# Pairing a nanobody with the strand edge of a Legionella anti-sigma factor antagonist

The exposed edge of a β-strand poses an awkward chemical problem. Its backbone amides and carbonyls are available for hydrogen bonding, but water already satisfies them, and one backbone looks much like another. A binder has to lay a strand alongside it in register and also fit its side chains to the surrounding surface. Here the edge belongs to the putative anti-sigma-B factor antagonist (anti-anti-sigma-B factor) of Legionella, and the binder is a 124-residue nanobody.

Target sequence: MTTIKFKPETNLTFKTVVTVRNQLYQAMAESPAEKFCLDLSAVNHCDSAGLALIIEARKLCKQKNKIFDVVGISPETQSLAEFCGVKSLLQFA

Starting nanobody: DVQLVESGGGLVQPGGSLRLSCAASGFTFSSYTMGWFRQAPGKEREFIGAINKGLSIFYYAVSEKGRFTISRDNSKNTLYLQMNSLRPEDTAVYYCAAFDASPRDFRVERALYWGQGTLVTVSS

Here is the predicted structure of the unmutated complex.
């Protein structure tokens, strides 16, 4: 069993999300792996477009029967997720 | 001539850490997916993990259980393996391997180039 980890090294915002989304889809398409980990530890800023991308990643993993995990969520991103009512979608085992 | 040269192996105590390097030459390093394998005495060569040319996609074998971190520096043509919380069962020869940009899997036969290996011994 192999785990794919995708670690974007840019912000997750309306200005960057299209590029990051393309990279996400490439990572999702290129692997026989049964687990996908989104590592946000290098992401310094995330707005609502970035949150939408994180939620999209979760949905894609569910559609492809992959275990989804997200790590390295900054306190800023956690606060935004709580404000937007999606905190529970970012806390999976 | 394509050359991959691993270094950084040695003797380390259980629970310790070690950082391996793989210096690459003779090919366009930044265009390849790069990976690490290991071979323990009497066992088949085992995939540890790999990192794509874009530096954002990592592949890890489940058996490493988060103790190993792969990285690369394309400006130095170098691949790295950081190993933490080492155990006696991590004792093996560690090999660097190059794959095309988008490999379908990480079977030994899919690797285009191999290094000669560096020995890691975990023992008290």
């Amino acid at each position: 069993m192999t785990t794919i980890k995708f670690k974007p090294e840019t912000n997750l915002t309306f200005k960057t999300v299209v590029t990051v989304r393309n990279q996400l889809y490439q990572a999702m398409a290129e692997s026989p792996a049964e687990k996908f980990c989104l590592d946000l530890s290098a992401v310094n800023h995330c707005d609502s477009a970035g949150l939408a991308l994180i939620i999209e990643a979760r949905k894609l993993c569910k559609q492809k029967n992959k275990i989804f995990d997200v790590v390295g969520i900054s306190p800023e991103t956690q606060s935004l997720a709580e404000f937007c009512g999606v905190k529970s979608l970012l806390q999976f085992a | 001539d394509v050359q991959l040269v691993e270094s950084g192996g040695g003797l380390v105590q259980p629970g310790g850490s070690l950082r391996l390097s793989c210096a690459a030459s003779g090919f366009t390093f930044s265009s390849y997916t790069m990976g690490w394998f290991r071979q323990a005495p009497g066992k088949e060569r085992e995939f540890i993990g790999a990192i794509n040319k874009g530096l954002s996609i990592f592949y890890y074998a489940v058996s490493e259980k988060g103790r190993f971190t792969i990285s690369r520096d394309n400006s130095k043509n170098t691949l790295y393996l950081q190993m933490n919380s080492l155990r006696p069962e991590d004792t093996a020869v560690y090999y660097c391997a190059a794959f095309d940009a988008s490999p379908r899997d990480f079977r030994v036969e899919r690797a285009l180039y191999w290094g000669q290996g560096t020995l890691v011994t975990v023992s008290s």

All structures and shifts in binding are computed predictions, with no measurement to confirm them. Numbering is sequential along each chain and follows no antibody scheme.

In the starting model, CDR2 and the adjoining framework run antiparallel to the target's N-terminal strand. Binder residues S56, F58, Y60 and V62 form backbone hydrogen bonds with target K7, K5, T3 and M1, respectively. Between them, binder I57 rests on A27 in a target helix, and binder Y59 lies against target I4. Each mutant is compared with the parent, meaning the best design so far.

## The CDR2 strand and the CDR3 flank

The first mutant changes Y to V at position 59, in CDR2. In silico, this should lower affinity for the target. The parent's tyrosine covers target I4, whereas the valine mutant cannot be placed reliably on the target. Valine's shorter reach may cost packing that this parent depends on, but that is an inference from the old contact alone.

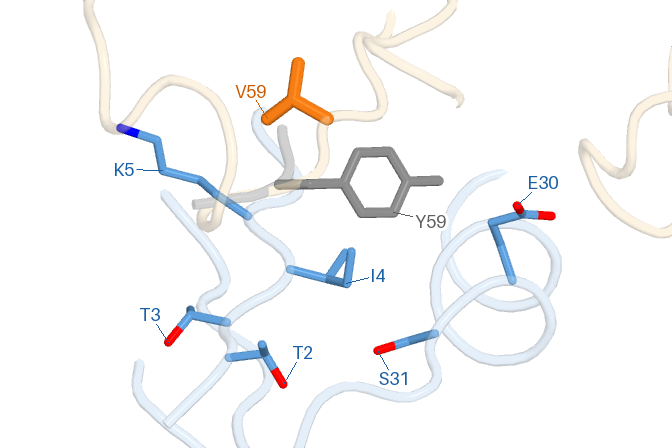
Y to V at position 59 near target T2, I4 and E30, with the old side chain in gray, the new one in orange and target residues in blue. Each close-up shows one of several predicted models, with close polar atoms joined by dashes; the text follows the consensus of the predictions, so the two can differ.

Changing I to V at position 57, also in CDR2, is predicted to be unfavorable. Isoleucine sits against target A27, and the mutant has no dependable docked structure. Valine keeps the β-branch and is only one carbon smaller, which suggests that the fit against the helix is sensitive to length.

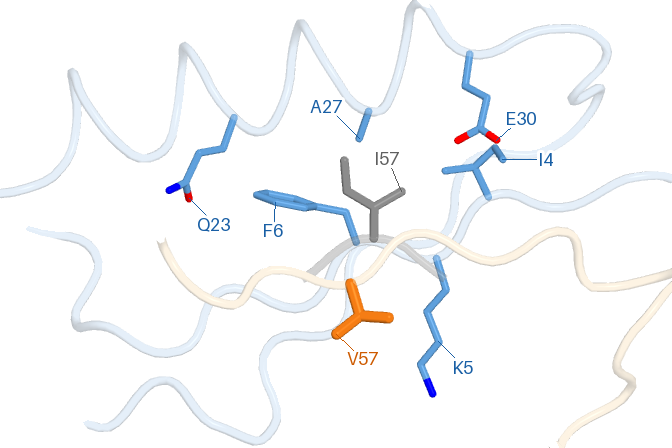
I to V at position 57, with target I4, F6, Q23 and A27.

With I to Q at position 57, modelled affinity will probably decrease. Where the glutamine would settle is uncertain. Target A27 offers only a methyl side chain, so a polar amide in place of the isoleucine would plausibly give up water and get little in return.

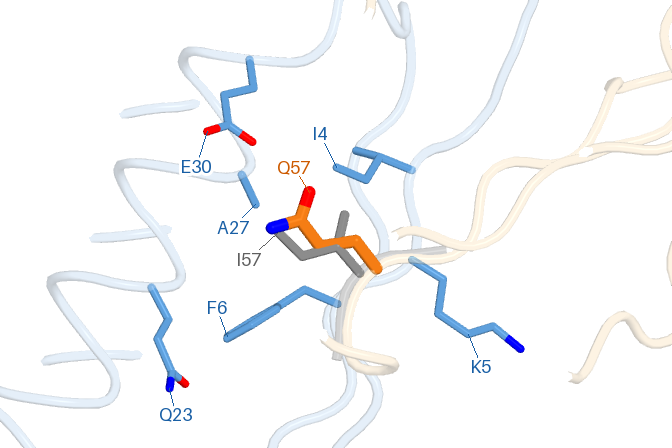
I to Q at position 57, among target I4, F6, Q23 and A27.

Over in CDR3, S to Y at position 102 seems not to matter for predicted binding. The serine only grazes target E30, while the tyrosine lies against target Q26. A ring resting on a polar side chain at the rim need not bring any net gain, and the parent keeps its serine.

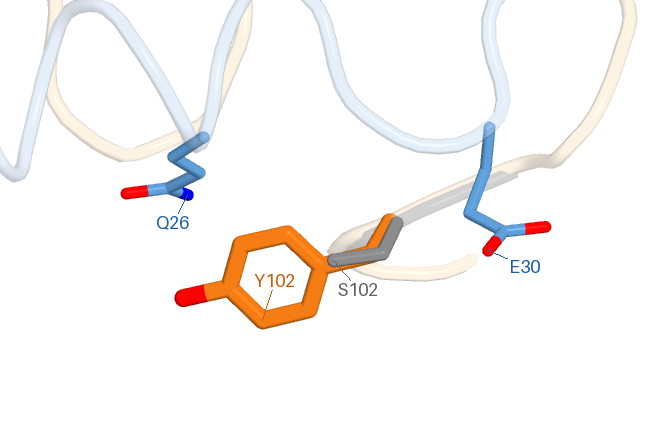
S to Y at position 102, with target Q26 and E30.

Back in CDR2, Y to H at position 59 is computed to be affinity-reducing. No trustworthy arrangement emerges to compare with the tyrosine's contact on target I4. Histidine is aromatic but smaller and more polar, so a flat ring alone is apparently not enough in this parent.

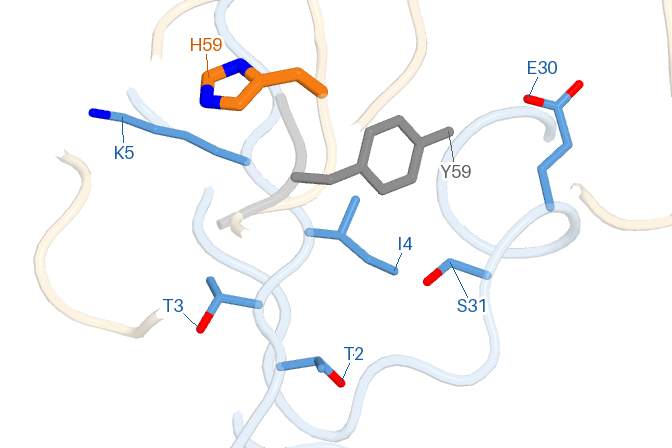
Y to H at position 59, near target T2, I4, E30 and S31.

Taken alone, S to T at position 102 gives a mutant expected to bind about as tightly as the parent. Threonine adds a methyl group, and the glancing approach to target E30 becomes a packing contact. As with tyrosine, extra contact from this CDR3 position brings no evident benefit, and the change is not kept.

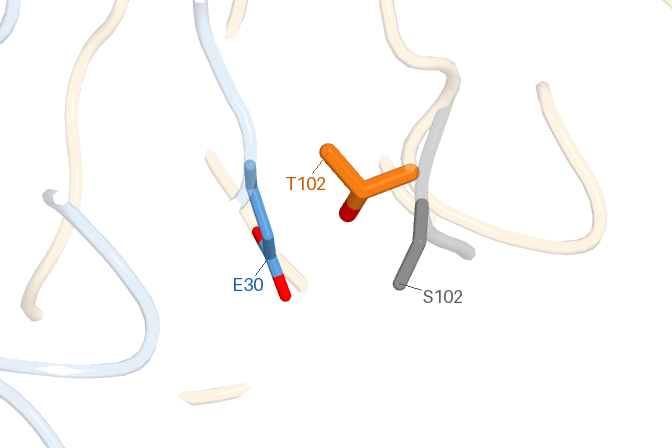
S to T at position 102, beside target E30.

In the calculations, F to E at position 58 of CDR2 should lower affinity. The phenylalanine pairs its backbone with target K5 and packs against both K5 and K7, but the glutamate mutant finds no convincing placement. An acid beside lysines looks attractive on paper. Much of a lysine is hydrocarbon, however, and a ring across those stems may be worth more than an exposed salt bridge. Glutamate is also a poorer strand former.

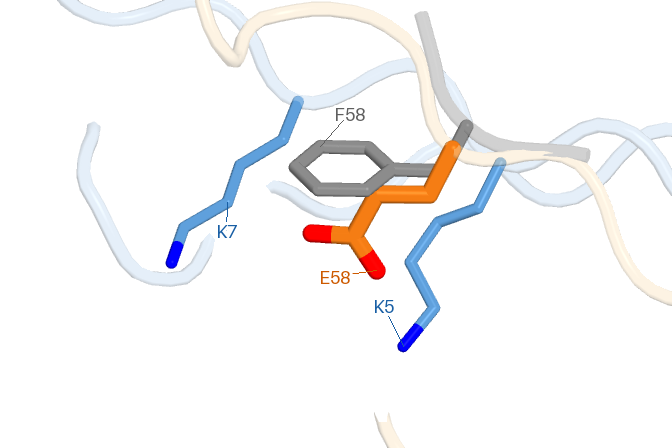
F to E at position 58, with target K5 and K7.

For Y to L at position 59, the prediction is unfavorable. Leucine might seem a natural partner for target I4, which the tyrosine touches, yet the mutant's binding mode is unresolved. Hydrophobicity alone does not appear to replace tyrosine in this background, and the starting design remains the parent.

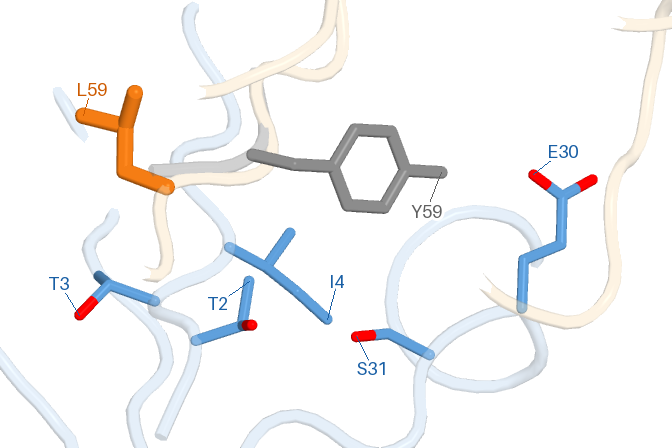
Y to L at position 59, with the mutant laid onto the parent's pose near target T2, I4 and E30.

## Between the target's strand and helix

With S to Y at position 56, in CDR2, predicted affinity will probably increase. The serine touches target F6 and makes a backbone hydrogen bond with K7. Tyrosine preserves both, and it also packs against target Q23 and hydrogen bonds to Q26. The likely advantage is that one residue now ties the target's strand and helix to the binder. This mutant becomes the parent, and in it binder I57 contacts target Q26 as well as A27.

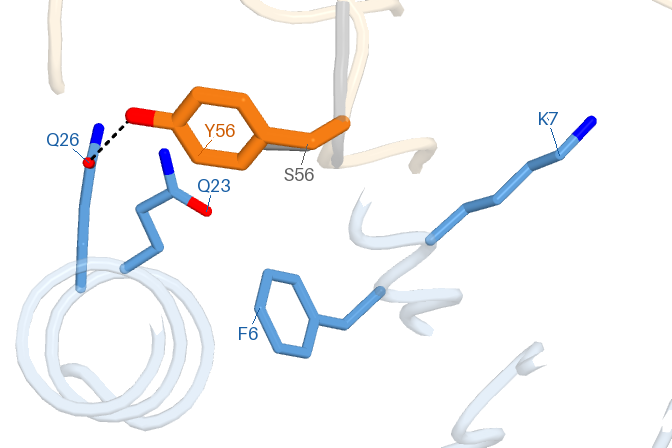
S to Y at position 56, with target F6, K7, Q23 and Q26.

Changing Y to F at position 56 seems to hurt computed binding. The parent's tyrosine lies on target F6 and Q23 and bonds to Q26, while the mutant's geometry is too uncertain to read. Since phenylalanine lacks only the hydroxyl, the comparison points to that group, presumably through the bond to Q26.

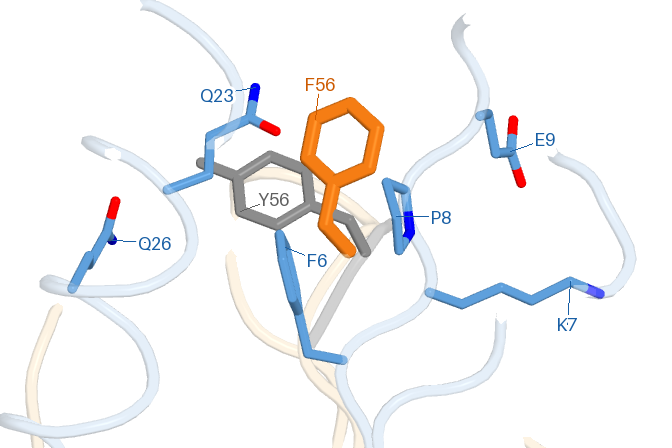
Y to F at position 56, near target F6, K7, Q23 and Q26.

On the Y56 parent, Y to V at position 59 is predicted to be strongly affinity-reducing. The ring that contacts target I4 is removed, and again no well-defined complex results. The added contacts at position 56 evidently do not compensate in this setting.

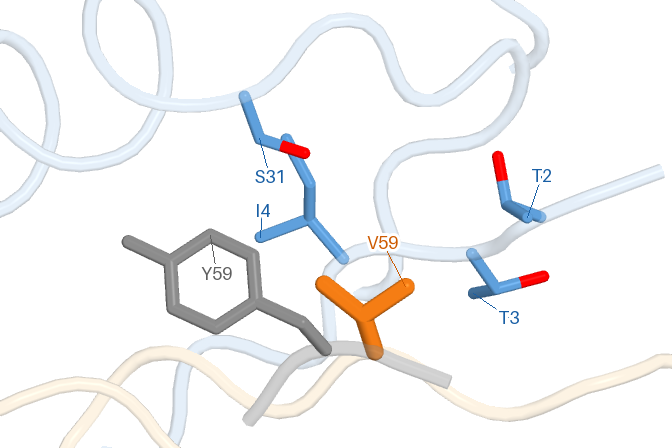
Y to V at position 59, with target T2, T3, I4 and S31.

By itself, Y to H at position 56 may well leave the modelled nanobody binding less tightly than the parent. Its new contacts cannot be assigned with confidence. Histidine has both a ring and hydrogen-bonding atoms, but it may be too short to cover target F6 and Q23 and still reach Q26 as tyrosine does.

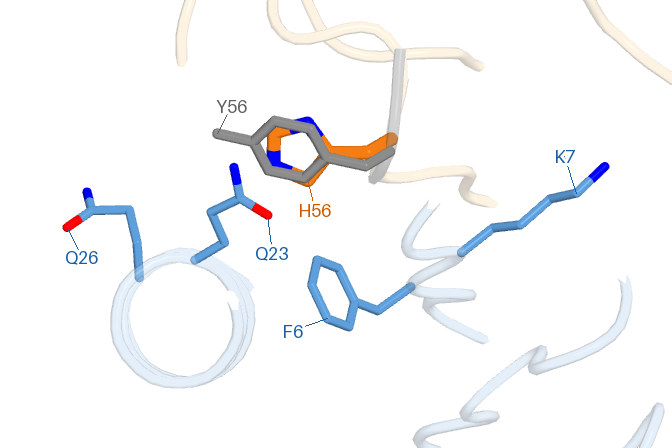
Y to H at position 56, beside target F6, K7, Q23 and Q26.

In silico, I to Y at position 57 should lower affinity sharply. Isoleucine fits against target Q26 and A27, and with tyrosine the nanobody has no credible seat on the target. A large ring here could crowd the helix and disturb the neighboring strand pairing, although no reliable structure shows this.

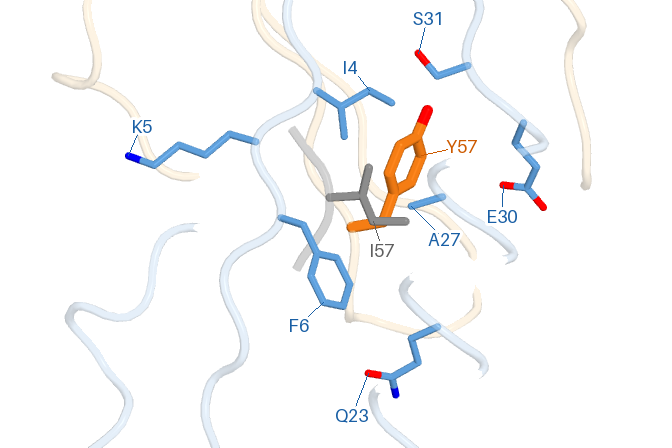
I to Y at position 57, among target I4, F6, A27 and E30.

The computed effect of Y to Q at position 56 is unfavorable. Here the mutant's structure can be read: glutamine retains the packing on target F6 and the backbone bond to K7, but loses the contact with Q23 and the hydrogen bond to Q26. It is left with the same partners as the original serine, which supports the idea that tyrosine's value lies in reaching the helix.

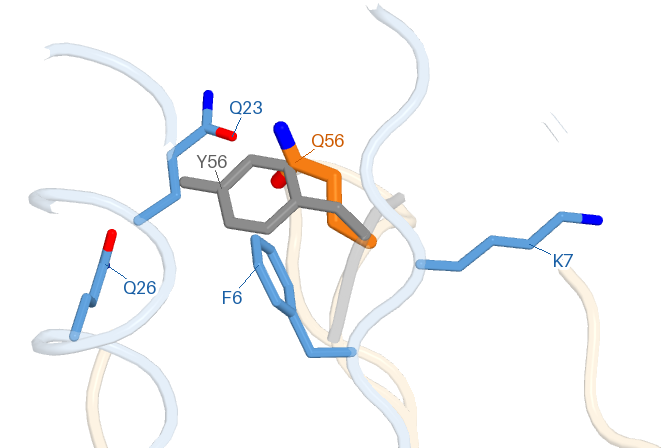
Y to Q at position 56, with target F6, K7, Q23 and Q26.

If I changes to V at position 57 in this parent, affinity is expected to decrease. Valine still touches target A27 and picks up F6, but no longer meets Q26. Binder Y56 also loses its hydrogen bond to Q26, which bonds to binder S102 instead, apparently an inadequate exchange. Isoleucine thus outranks valine in both backgrounds, probably because it fits the helix better, and here it may also help hold Q26 toward Y56.

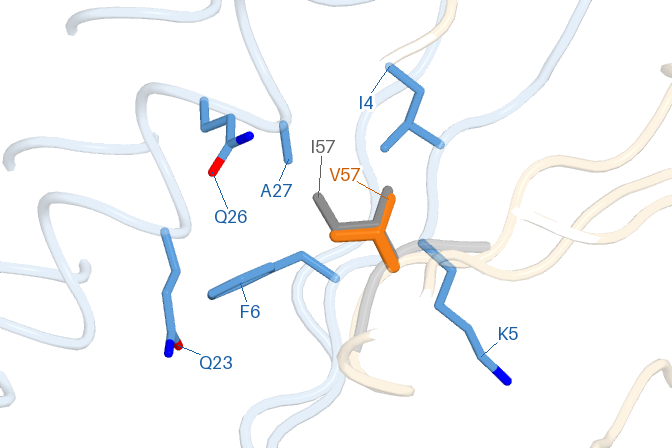
I to V at position 57, near target F6, Q23, Q26 and A27.

## The CDR2 loop and its run into the strand

Changing L to G at position 55, in CDR2 just before the paired segment, seems to help predicted binding. Leucine and glycine alike make only marginal contact with target E9, so the contacts do not explain the gain. Glycine permits backbone angles that are costly for other residues, and it might let the loop enter the strand with less strain. The parent now carries G55 together with Y56.

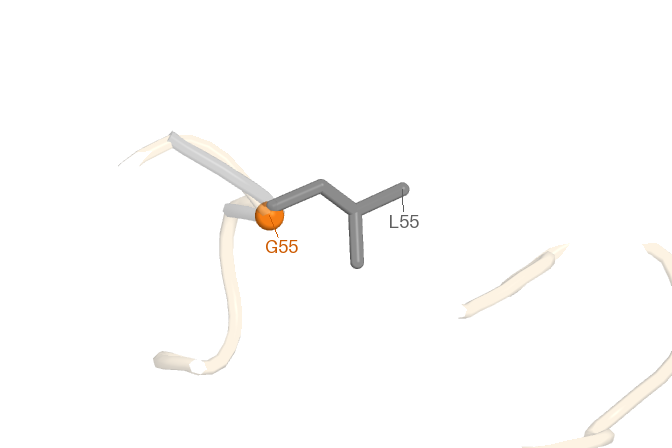
L to G at position 55, with no target residue near enough to be drawn.

The change of Y to E at position 56 is modelled as strongly affinity-reducing. The parent's tyrosine still engages target F6, Q23 and Q26, whereas the glutamate mutant yields no reliable complex. Losing the ring and bringing a charge up against the nonpolar F6 would both plausibly carry a cost.

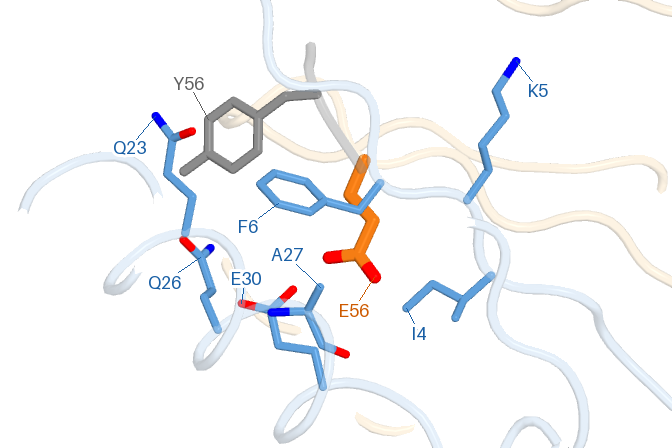
Y to E at position 56, with the mutant laid onto the parent's pose near target F6, Q23, Q26 and A27.

With Y to V at position 59 on the parent carrying G55 and Y56, the prediction is that the mutant may well bind more tightly. Tyrosine here packs against target I4 and hydrogen bonds to E30. Valine gives up both and rests against target T2, an exchange that does not obviously account for a gain. The same change ranks lower in both backgrounds that contain L55, and one of those differs from this parent only at position 55. The benefit therefore appears to depend on glycine, perhaps because a freer loop lets the strand-favoring valine settle beside T2. V59 is carried forward.

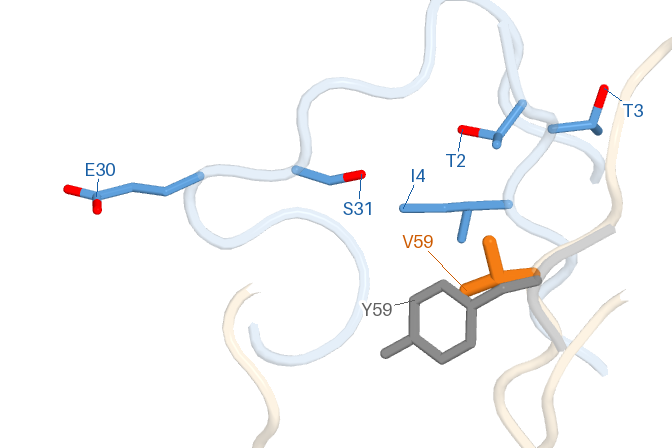
Y to V at position 59, beside target T2, I4, E30 and S31.

## The interface as a whole

The best design combines L to G at position 55, S to Y at position 56 and Y to V at position 59. Its predicted binding ranks far above that of the starting nanobody, though confidence in the modelled interface is only moderate.

Final nanobody: DVQLVESGGGLVQPGGSLRLSCAASGFTFSSYTMGWFRQAPGKEREFIGAINKGGYIFVYAVSEKGRFTISRDNSKNTLYLQMNSLRPEDTAVYYCAAFDASPRDFRVERALYWGQGTLVTVSS

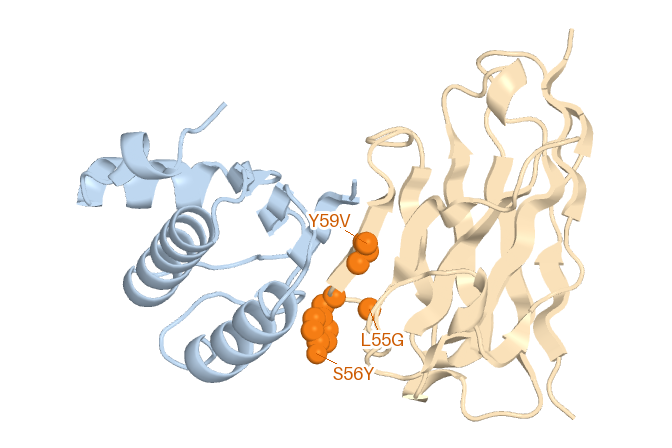
The whole final complex, with the target in pale blue, the binder in pale orange and the side chains that differ from the start as orange spheres.

The predictions favor a binder that pairs with the target's N-terminal edge through the backbone of positions 56, 58, 60 and 62, while reaching across to the helix. Position 56 does best with tyrosine, which combines packing on target F6 and Q23 with a hydrogen bond to Q26. Position 57 prefers the medium-sized, branched isoleucine against target Q26 and A27, and position 58 prefers phenylalanine to glutamate over target K5 and K7. Binder Y60 and V62 are never varied, so their side-chain preferences remain open.

Positions 55 and 59 are best chosen together. With leucine at 55, the predictions favor tyrosine at 59 over valine, leucine or histidine. With glycine at 55, valine overtakes tyrosine and gives the best combination seen.

The changes to avoid, on this evidence, are those that shorten Y56 or remove its hydroxyl, put an acid at 56 or 58, or make 57 smaller, polar or much bulkier. Added contact from CDR3 position 102 makes little predicted difference, so the side chains that matter most among those tried lie in CDR2, along the paired strand and where it meets the target's helix.